Minibinder edits against a TusA family sulfurtransferase

The target was a sulfurtransferase TusA family protein from Myxococcota.

Target sequence: MAAHELDCKGLNCPMPIVRLSQAMRRLTAGEVIVIEADDPAFRADLEAWVRRFGHVIETFDAVTDRIVRATVKKS

Starting binder sequence: QNLKSKVDRILDRIEERYGNKGNEDVVELLNIIAAIFNDARIAGMSREEVLKFGDETVEAVKSMLSKKQLALFKKLKNIFVSELLQ

Here is the predicted structure of the unmutated complex.
Amino acid sequence: MAAHELDCKGLNCPMPIVRLSQAMRRLTAGEVIVIEADDPAFRADLEAWVRRFGHVIETFDAVTDRIVRATVKKS
Amino acid sequence: QNLKSKVDRILDRIEERYGNKGNEDVVELLNIIAAIFNDARIAGMSREEVLKFGDETVEAVKSMLSKKQLALFKKLKNIFVSELLQ
Repeated sequence: MAAHELDCKGLNCPMPIVRLSQAMRRLTAGEVIVIEADDPAFRADLEAWVRRFGHVIETFDAVTDRIVRATVKKS
Repeated sequence: QNLKSKVDRILDRIEERYGNKGNEDVVELLNIIAAIFNDARIAGMSREEVLKFGDETVEAVKSMLSKKQLALFKKLKNIFVSELLQ
């Protein structure tokens, strides 16, 4: 299946997590979504959200000094 | 022990009280709250900052929620913040 992608660059807390949460509703268990964000709070917000909701951060990469790209799997 | 944070304990109680089987809107809204009011963030905030951040969060998500969902989010956020600050 094609990977799902979200571009959240330029969005501040809480919007990257809100967008991700809404996108996850359209996925089934085991599907992944790739999200890019540059909000300094994104890592902490994402970690708290996946822990509570039961999803998995599969990868977390620095694209630039500010931009990160995360792959998140729906459980 | 302390594996479950205060945030998680509060959210569990709210979910038990207000979440019914199949009430995905409540769960979704609580998960958004959990991500935003995580332990690392609130450890650096005063009482006033937590209250202000809660209000700012409502304004930020306002356009993405239905009128009914927004009313519920405000209610759950207020309950959560009240318990967090006690």

Every structure and binding outcome here was predicted by computation, and none was measured.

The first candidate paired Asp8Glu with Leu65Phe and ranked far better than the starting design, becoming the running best. In the binder's first helix, Asp8 had formed salt bridges with target Arg51 and Arg52, which the longer Glu8 only grazed. Loop residue Leu65 had made no lasting contact, whereas Phe65 lay against target Val18. Binder Ile36 also reached target Cys13, and the backbone of binder Met64 gained a hydrogen bond to target Gln22. An aromatic ring covering a hydrophobic valine was a plausible source of the gain, though the edits were not tested apart.

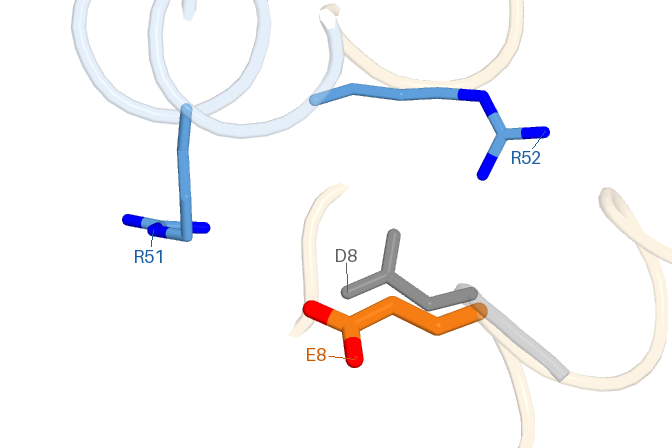
Asp8Glu beside target Arg51 and Arg52, with the old side chain in gray, the new one in orange and target residues in blue. Only one of the repeated predictions is pictured each time, with dashes for its possible hydrogen bonds; the description keeps to bonds found in a majority of the models.

Asp12Ala and Gln69Leu came next, and by the model this candidate was far less likely to bind than the running best. It could not be placed reliably on the target and was dropped. Asp12, in the first helix, had formed a salt bridge with target Arg52, while Gln69, in the fifth, had only brushed target Arg25. Losing a charge partner for Arg52 seemed the likelier cause, but Leu69 could have contributed.

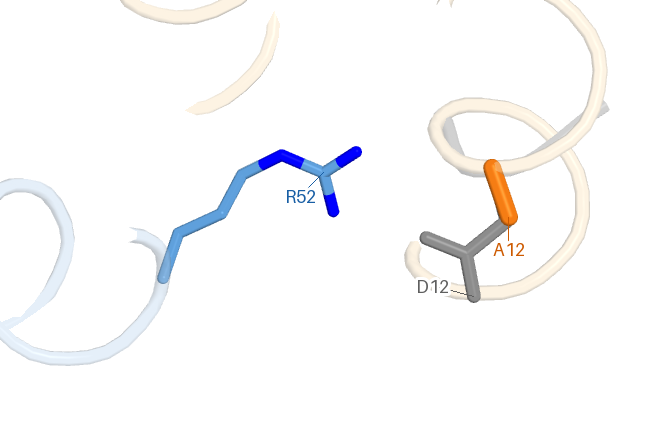
Asp12Ala near target Arg52, with the variant overlaid on the earlier design's pose.

Phe53Tyr, in the binder's fourth helix, ranked worse and was not kept. The phenylalanine had rested against Cys13 in a target loop, and the tyrosine hardly reached it. The added hydroxyl may have been awkward to accommodate there, although the weaker contact alone did not establish a cause.

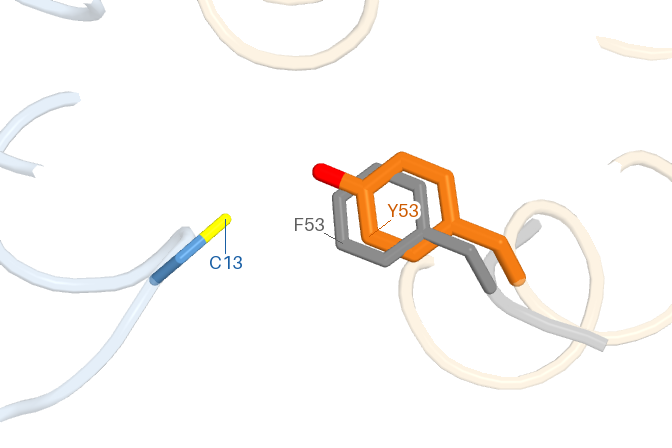
Binder edit Phe53Tyr beside target Cys13.

Changing two neighbours in the second helix, Ala34Glu and Ala35Tyr, gave a far worse ranking and no trustworthy pose, so the running best stood. Ala34 had sat just within reach of target Ala48 and Arg52, and Ala35 had nestled against target Ile17 and Trp49. Alanine lets helices approach closely, and either larger side chain could have held the surfaces apart.

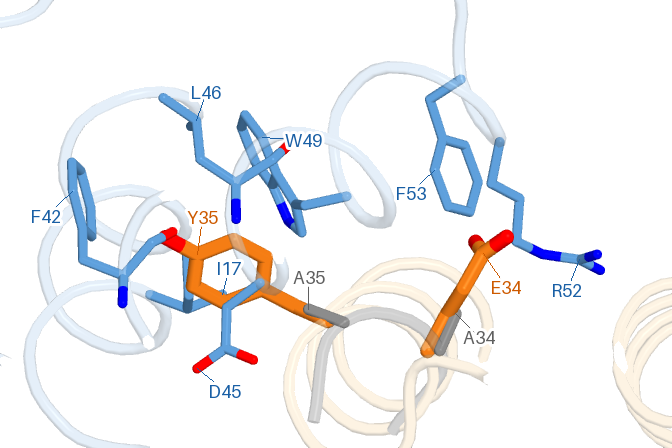
Ala35Tyr and Ala34Glu overlaid on the earlier design's pose, near target Ile17, Asp45, Trp49 and Arg52.

With Leu11Ile and Ala35Met, the binder was again far less likely to bind, by the model, and both edits were discarded. Leu11, in the first helix, had leaned on target Arg52, and Ala35 on target Ile17 and Trp49. The candidate had no dependable pose from which to read new contacts. Even a flexible, nonpolar methionine may have been too large for position 35, though isoleucine's branching near the backbone could also have disturbed the fit at position 11.

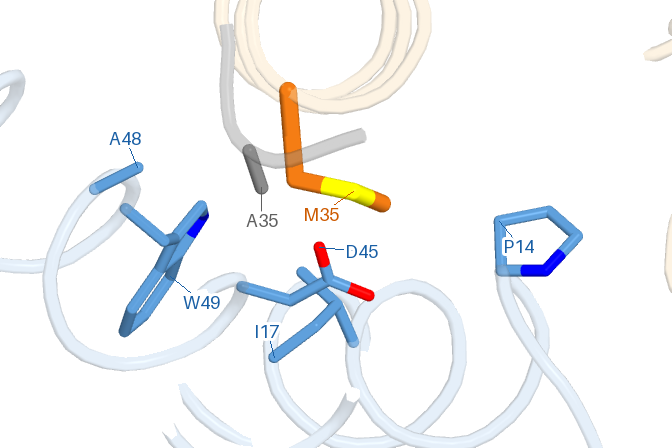
Ala35Met among target Pro14, Ile17, Asp45, Ala48 and Trp49.

Glu28Met, in the second helix, ranked better and gave the new running best. Glu28 had lain against target Ser21 and Arg25, with a hydrogen bond to the serine and a salt bridge to the arginine. Met28 gave up those polar bonds but stayed against both residues and also touched target Gln22. This suggested that a long nonpolar side chain suited the spot better than a charged one, which is costly to strip of water.

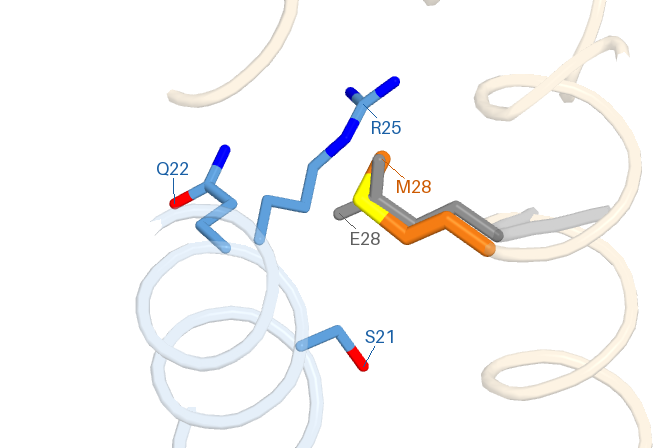
Glu28Met beside target Ser21, Gln22 and Arg25.

The candidate carrying Asn31Gly and Glu56Ser was more likely to bind, by the model, and took over as the running best. Asn31, in the second helix, had pressed against the target's Phe53, whereas Gly31 only skimmed that residue and target Trp49 and Arg52. Position 56, in the fourth helix, had no consistent contact before or after, and binder Met28 lost its contact with target Gln22. The contacts did not explain the gain. Removing a polar side chain from beside aromatic rings may have helped, but neither edit was tried alone.

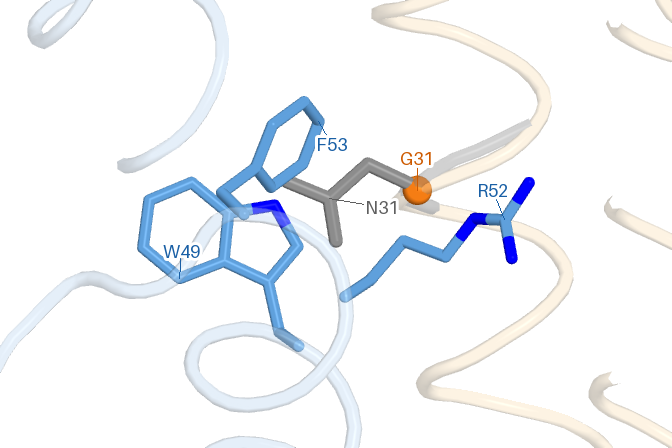
Asn31Gly facing target Trp49, Arg52 and Phe53.

Ala34Phe on its own ranked far worse and was set aside. Ala34 had been in contact with target Arg52. The phenylalanine touched both Arg52 and target Ala48, but binder Leu11 lost its own contact with Arg52. The ring probably crowded a place where the binder's first two helices met that arginine, so its added contact came at the expense of the existing fit.

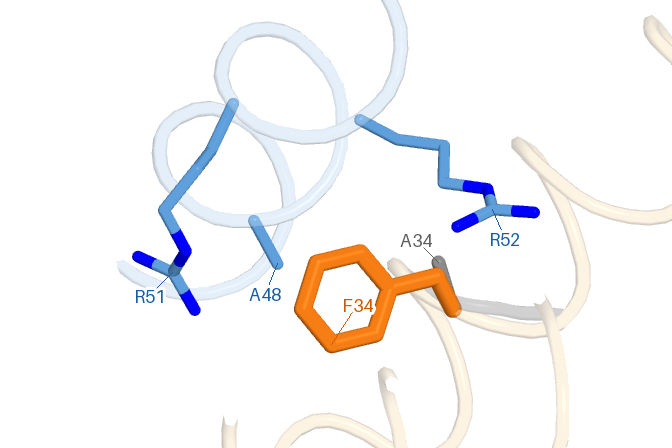
Ala34Phe beside target Ala48, Arg51 and Arg52.

Lys4Glu left the ranking about where it was, and the running best was unchanged. Lys4, near the start of the first helix, had not engaged the target in any regular way. Glu4 lay against target Arg51 and formed a salt bridge with it. The charges matched, but a bridge at the edge of an interface competes with water and may have been worth little.

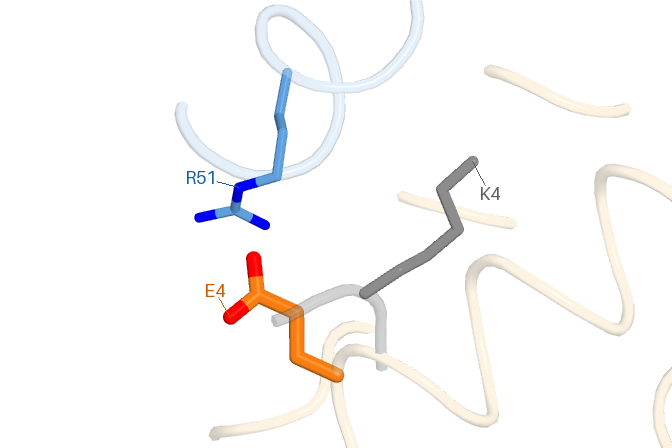
Lys4Glu near target Arg51, with the earlier binder overlaid on the new pose.

Together, Met28Asn and Val61Tyr made the binder far less likely to bind, by the model, and neither was retained. The shorter, polar Asn28 kept only faint contact with target Ser21, Arg25 and Phe53. In the fourth helix, Val61 had lightly touched target Pro14, Met15 and Val18, and Tyr61 pressed on the first two. Meanwhile binder Ala60 came away from target Pro14, and binder Phe65 from target Val18. The tyrosine may have wedged its neighbours off this hydrophobic patch, though losing the methionine could have mattered as much.

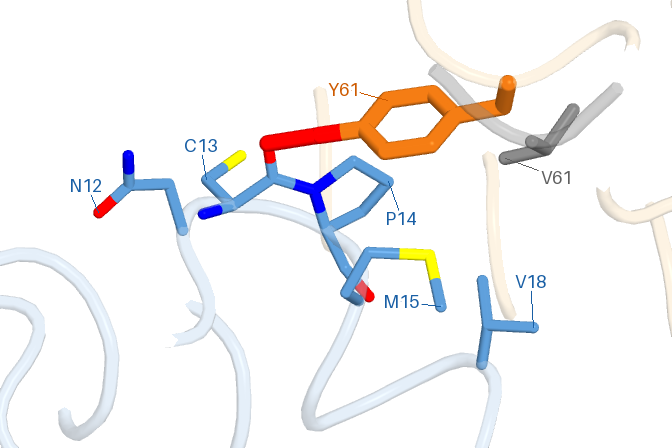
Val61Tyr beside target Asn12, Cys13, Pro14, Met15 and Val18.

Glu15Ala made little difference to the ranking and was not adopted. Glu15, in the first helix, had formed a salt bridge with target Arg52, which the alanine scarcely reached. The bridge appeared dispensable, perhaps because binder Asp12 was still there to pair with the same arginine.

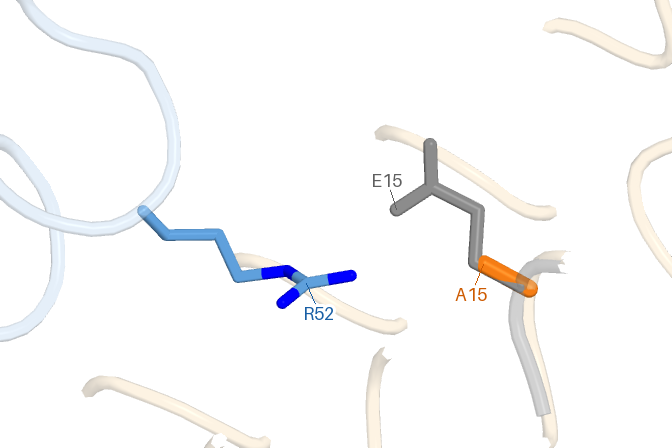
Glu15Ala beside target Arg52.

A candidate with Glu24Asp and Ala35Glu ranked far worse, could not be positioned with confidence and went no further. Glu24, in the second helix, had made only a glancing contact with target Arg25. Ala35 had fitted against target Ile17, Asp45 and Trp49, so a glutamate there would have brought bulk and negative charge among hydrophobic residues and another acid. Every larger residue tried at position 35 had accompanied a steep fall, which pointed to a tight space, although each had come with a second edit.

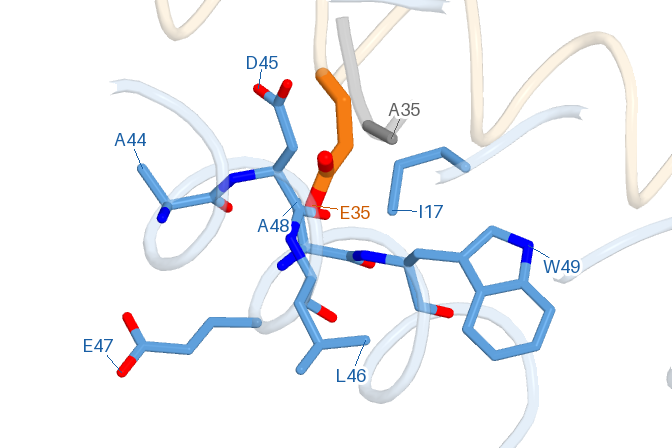
Ala35Glu overlaid on the earlier design's pose, near target Ile17, Asp45, Ala48 and Trp49.

After Val27Ser, in the second helix, the binder was about as likely to bind as before, by the model, and the running best stayed in place. Val27 had rested on the target's Phe53, and the smaller serine made only marginal contact with it. That hydrophobic contact seemed to contribute little.

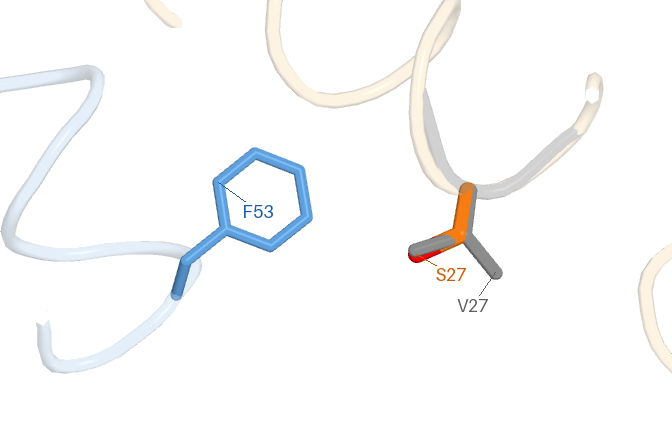
Val27Ser beside the target's Phe53.

Asp25Glu combined with Phe53Lys ranked about level with the running best and did not replace it. Either acid at binder position 25, in the second helix, formed a salt bridge with target Arg25. Lys53 kept little of the phenylalanine's contact with target Cys13. Unless the two edits offset each other, a ring was not essential there, and the earlier decline with tyrosine reflected something other than a weaker Cys13 contact.

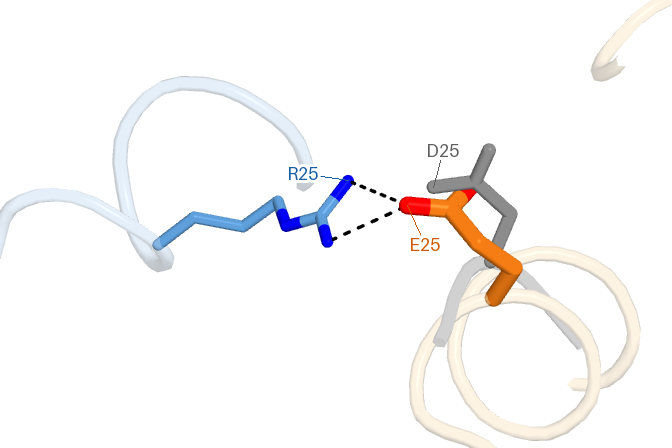
Binder edit Asp25Glu beside target Arg25.

Glu8Ser produced no real change in rank and was not carried forward. In the running best, Glu8 had formed a salt bridge with target Arg51. Ser8 only brushed target Arg52, while binder Met28 regained its contact with target Gln22. Position 8 apparently did not need an acid, which hinted that Phe65 had mattered more in the first candidate.

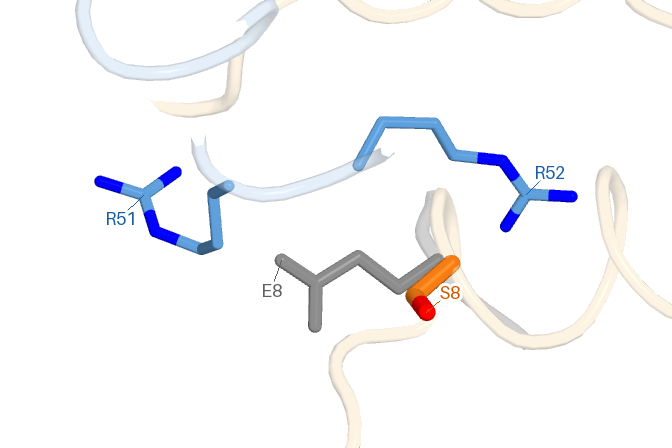
Glu8Ser near target Arg51 and Arg52.

The candidate combining Lys4Glu, Val27Ser, Ala40Glu and Phe53Trp ranked better and became the running best. Glu4 again formed a salt bridge with target Arg51, and Ser27 again loosened the contact with the target's Phe53. In the third helix, Glu40 reached target Ala44, where Ala40 had made no stable contact. Trp53 lay against target Cys13, as the phenylalanine had. Since Lys4Glu and Val27Ser had each been neutral alone, the gain plausibly came from the longer side chain at 40, the broader ring at 53 or the combination.

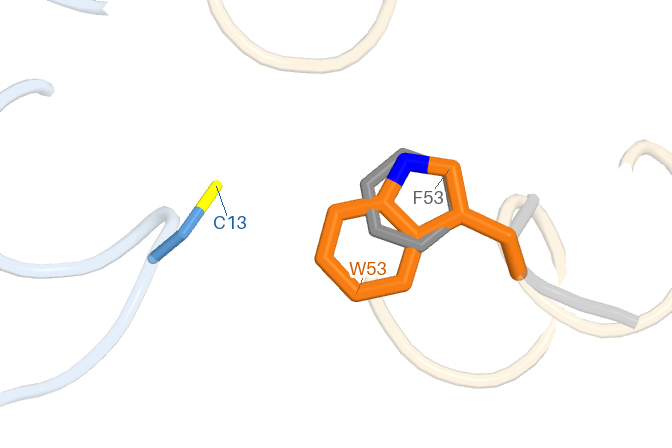
Binder edit Phe53Trp beside target Cys13.

That candidate was the best overall, ranking far better than the start, with a confidently predicted interface. It carried Lys4Glu, Asp8Glu, Val27Ser, Glu28Met, Asn31Gly, Ala40Glu, Phe53Trp, Glu56Ser and Leu65Phe.

Final binder sequence: QNLESKVERILDRIEERYGNKGNEDVSMLLGIIAAIFNDERIAGMSREEVLKWGDSTVEAVKSMFSKKQLALFKKLKNIFVSELLQ

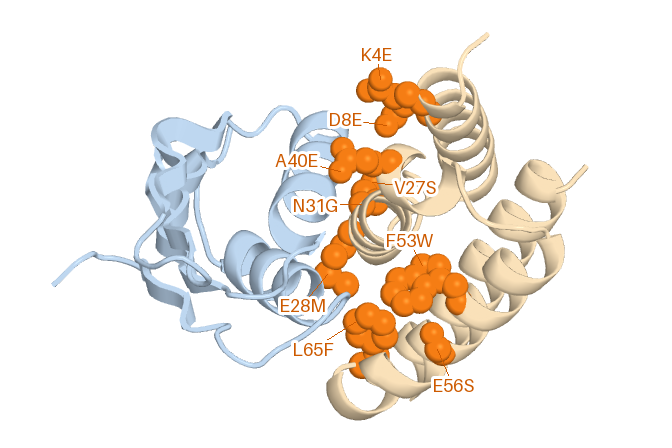
The whole final complex, with the target in pale blue, the binder in pale orange and side chains that differ from the start as orange spheres.

The predictions favored nonpolar cover for the target's Cys13, Pro14, Met15 and Val18, supplied by binder Ile32, Ile36, Trp53, Ala60, Met64 and Phe65. They preferred methionine at binder position 28, against target Ser21 and Arg25, and small residues where the second helix ran close to the target: Ala34, Ala35 and possibly Gly31. Binder Asn38 and Arg41 gave target Asp45 a hydrogen bond and a salt bridge, though neither was varied.

The target's arginines were met by binder acids: Glu4 at Arg51, Asp25 at Arg25, and Glu8, Asp12 and Glu15 at Arg52, against which binder Leu11 also lay. Asp12 and Leu11 looked worth preserving, on evidence from paired edits, while the individual salt bridges from positions 4, 8 and 15 counted for little. The predictions argued against bulk at binder position 34 and against tyrosine at 53. With less certainty, they also disfavored larger residues at 35, tyrosine at 61 and a short polar residue at 28.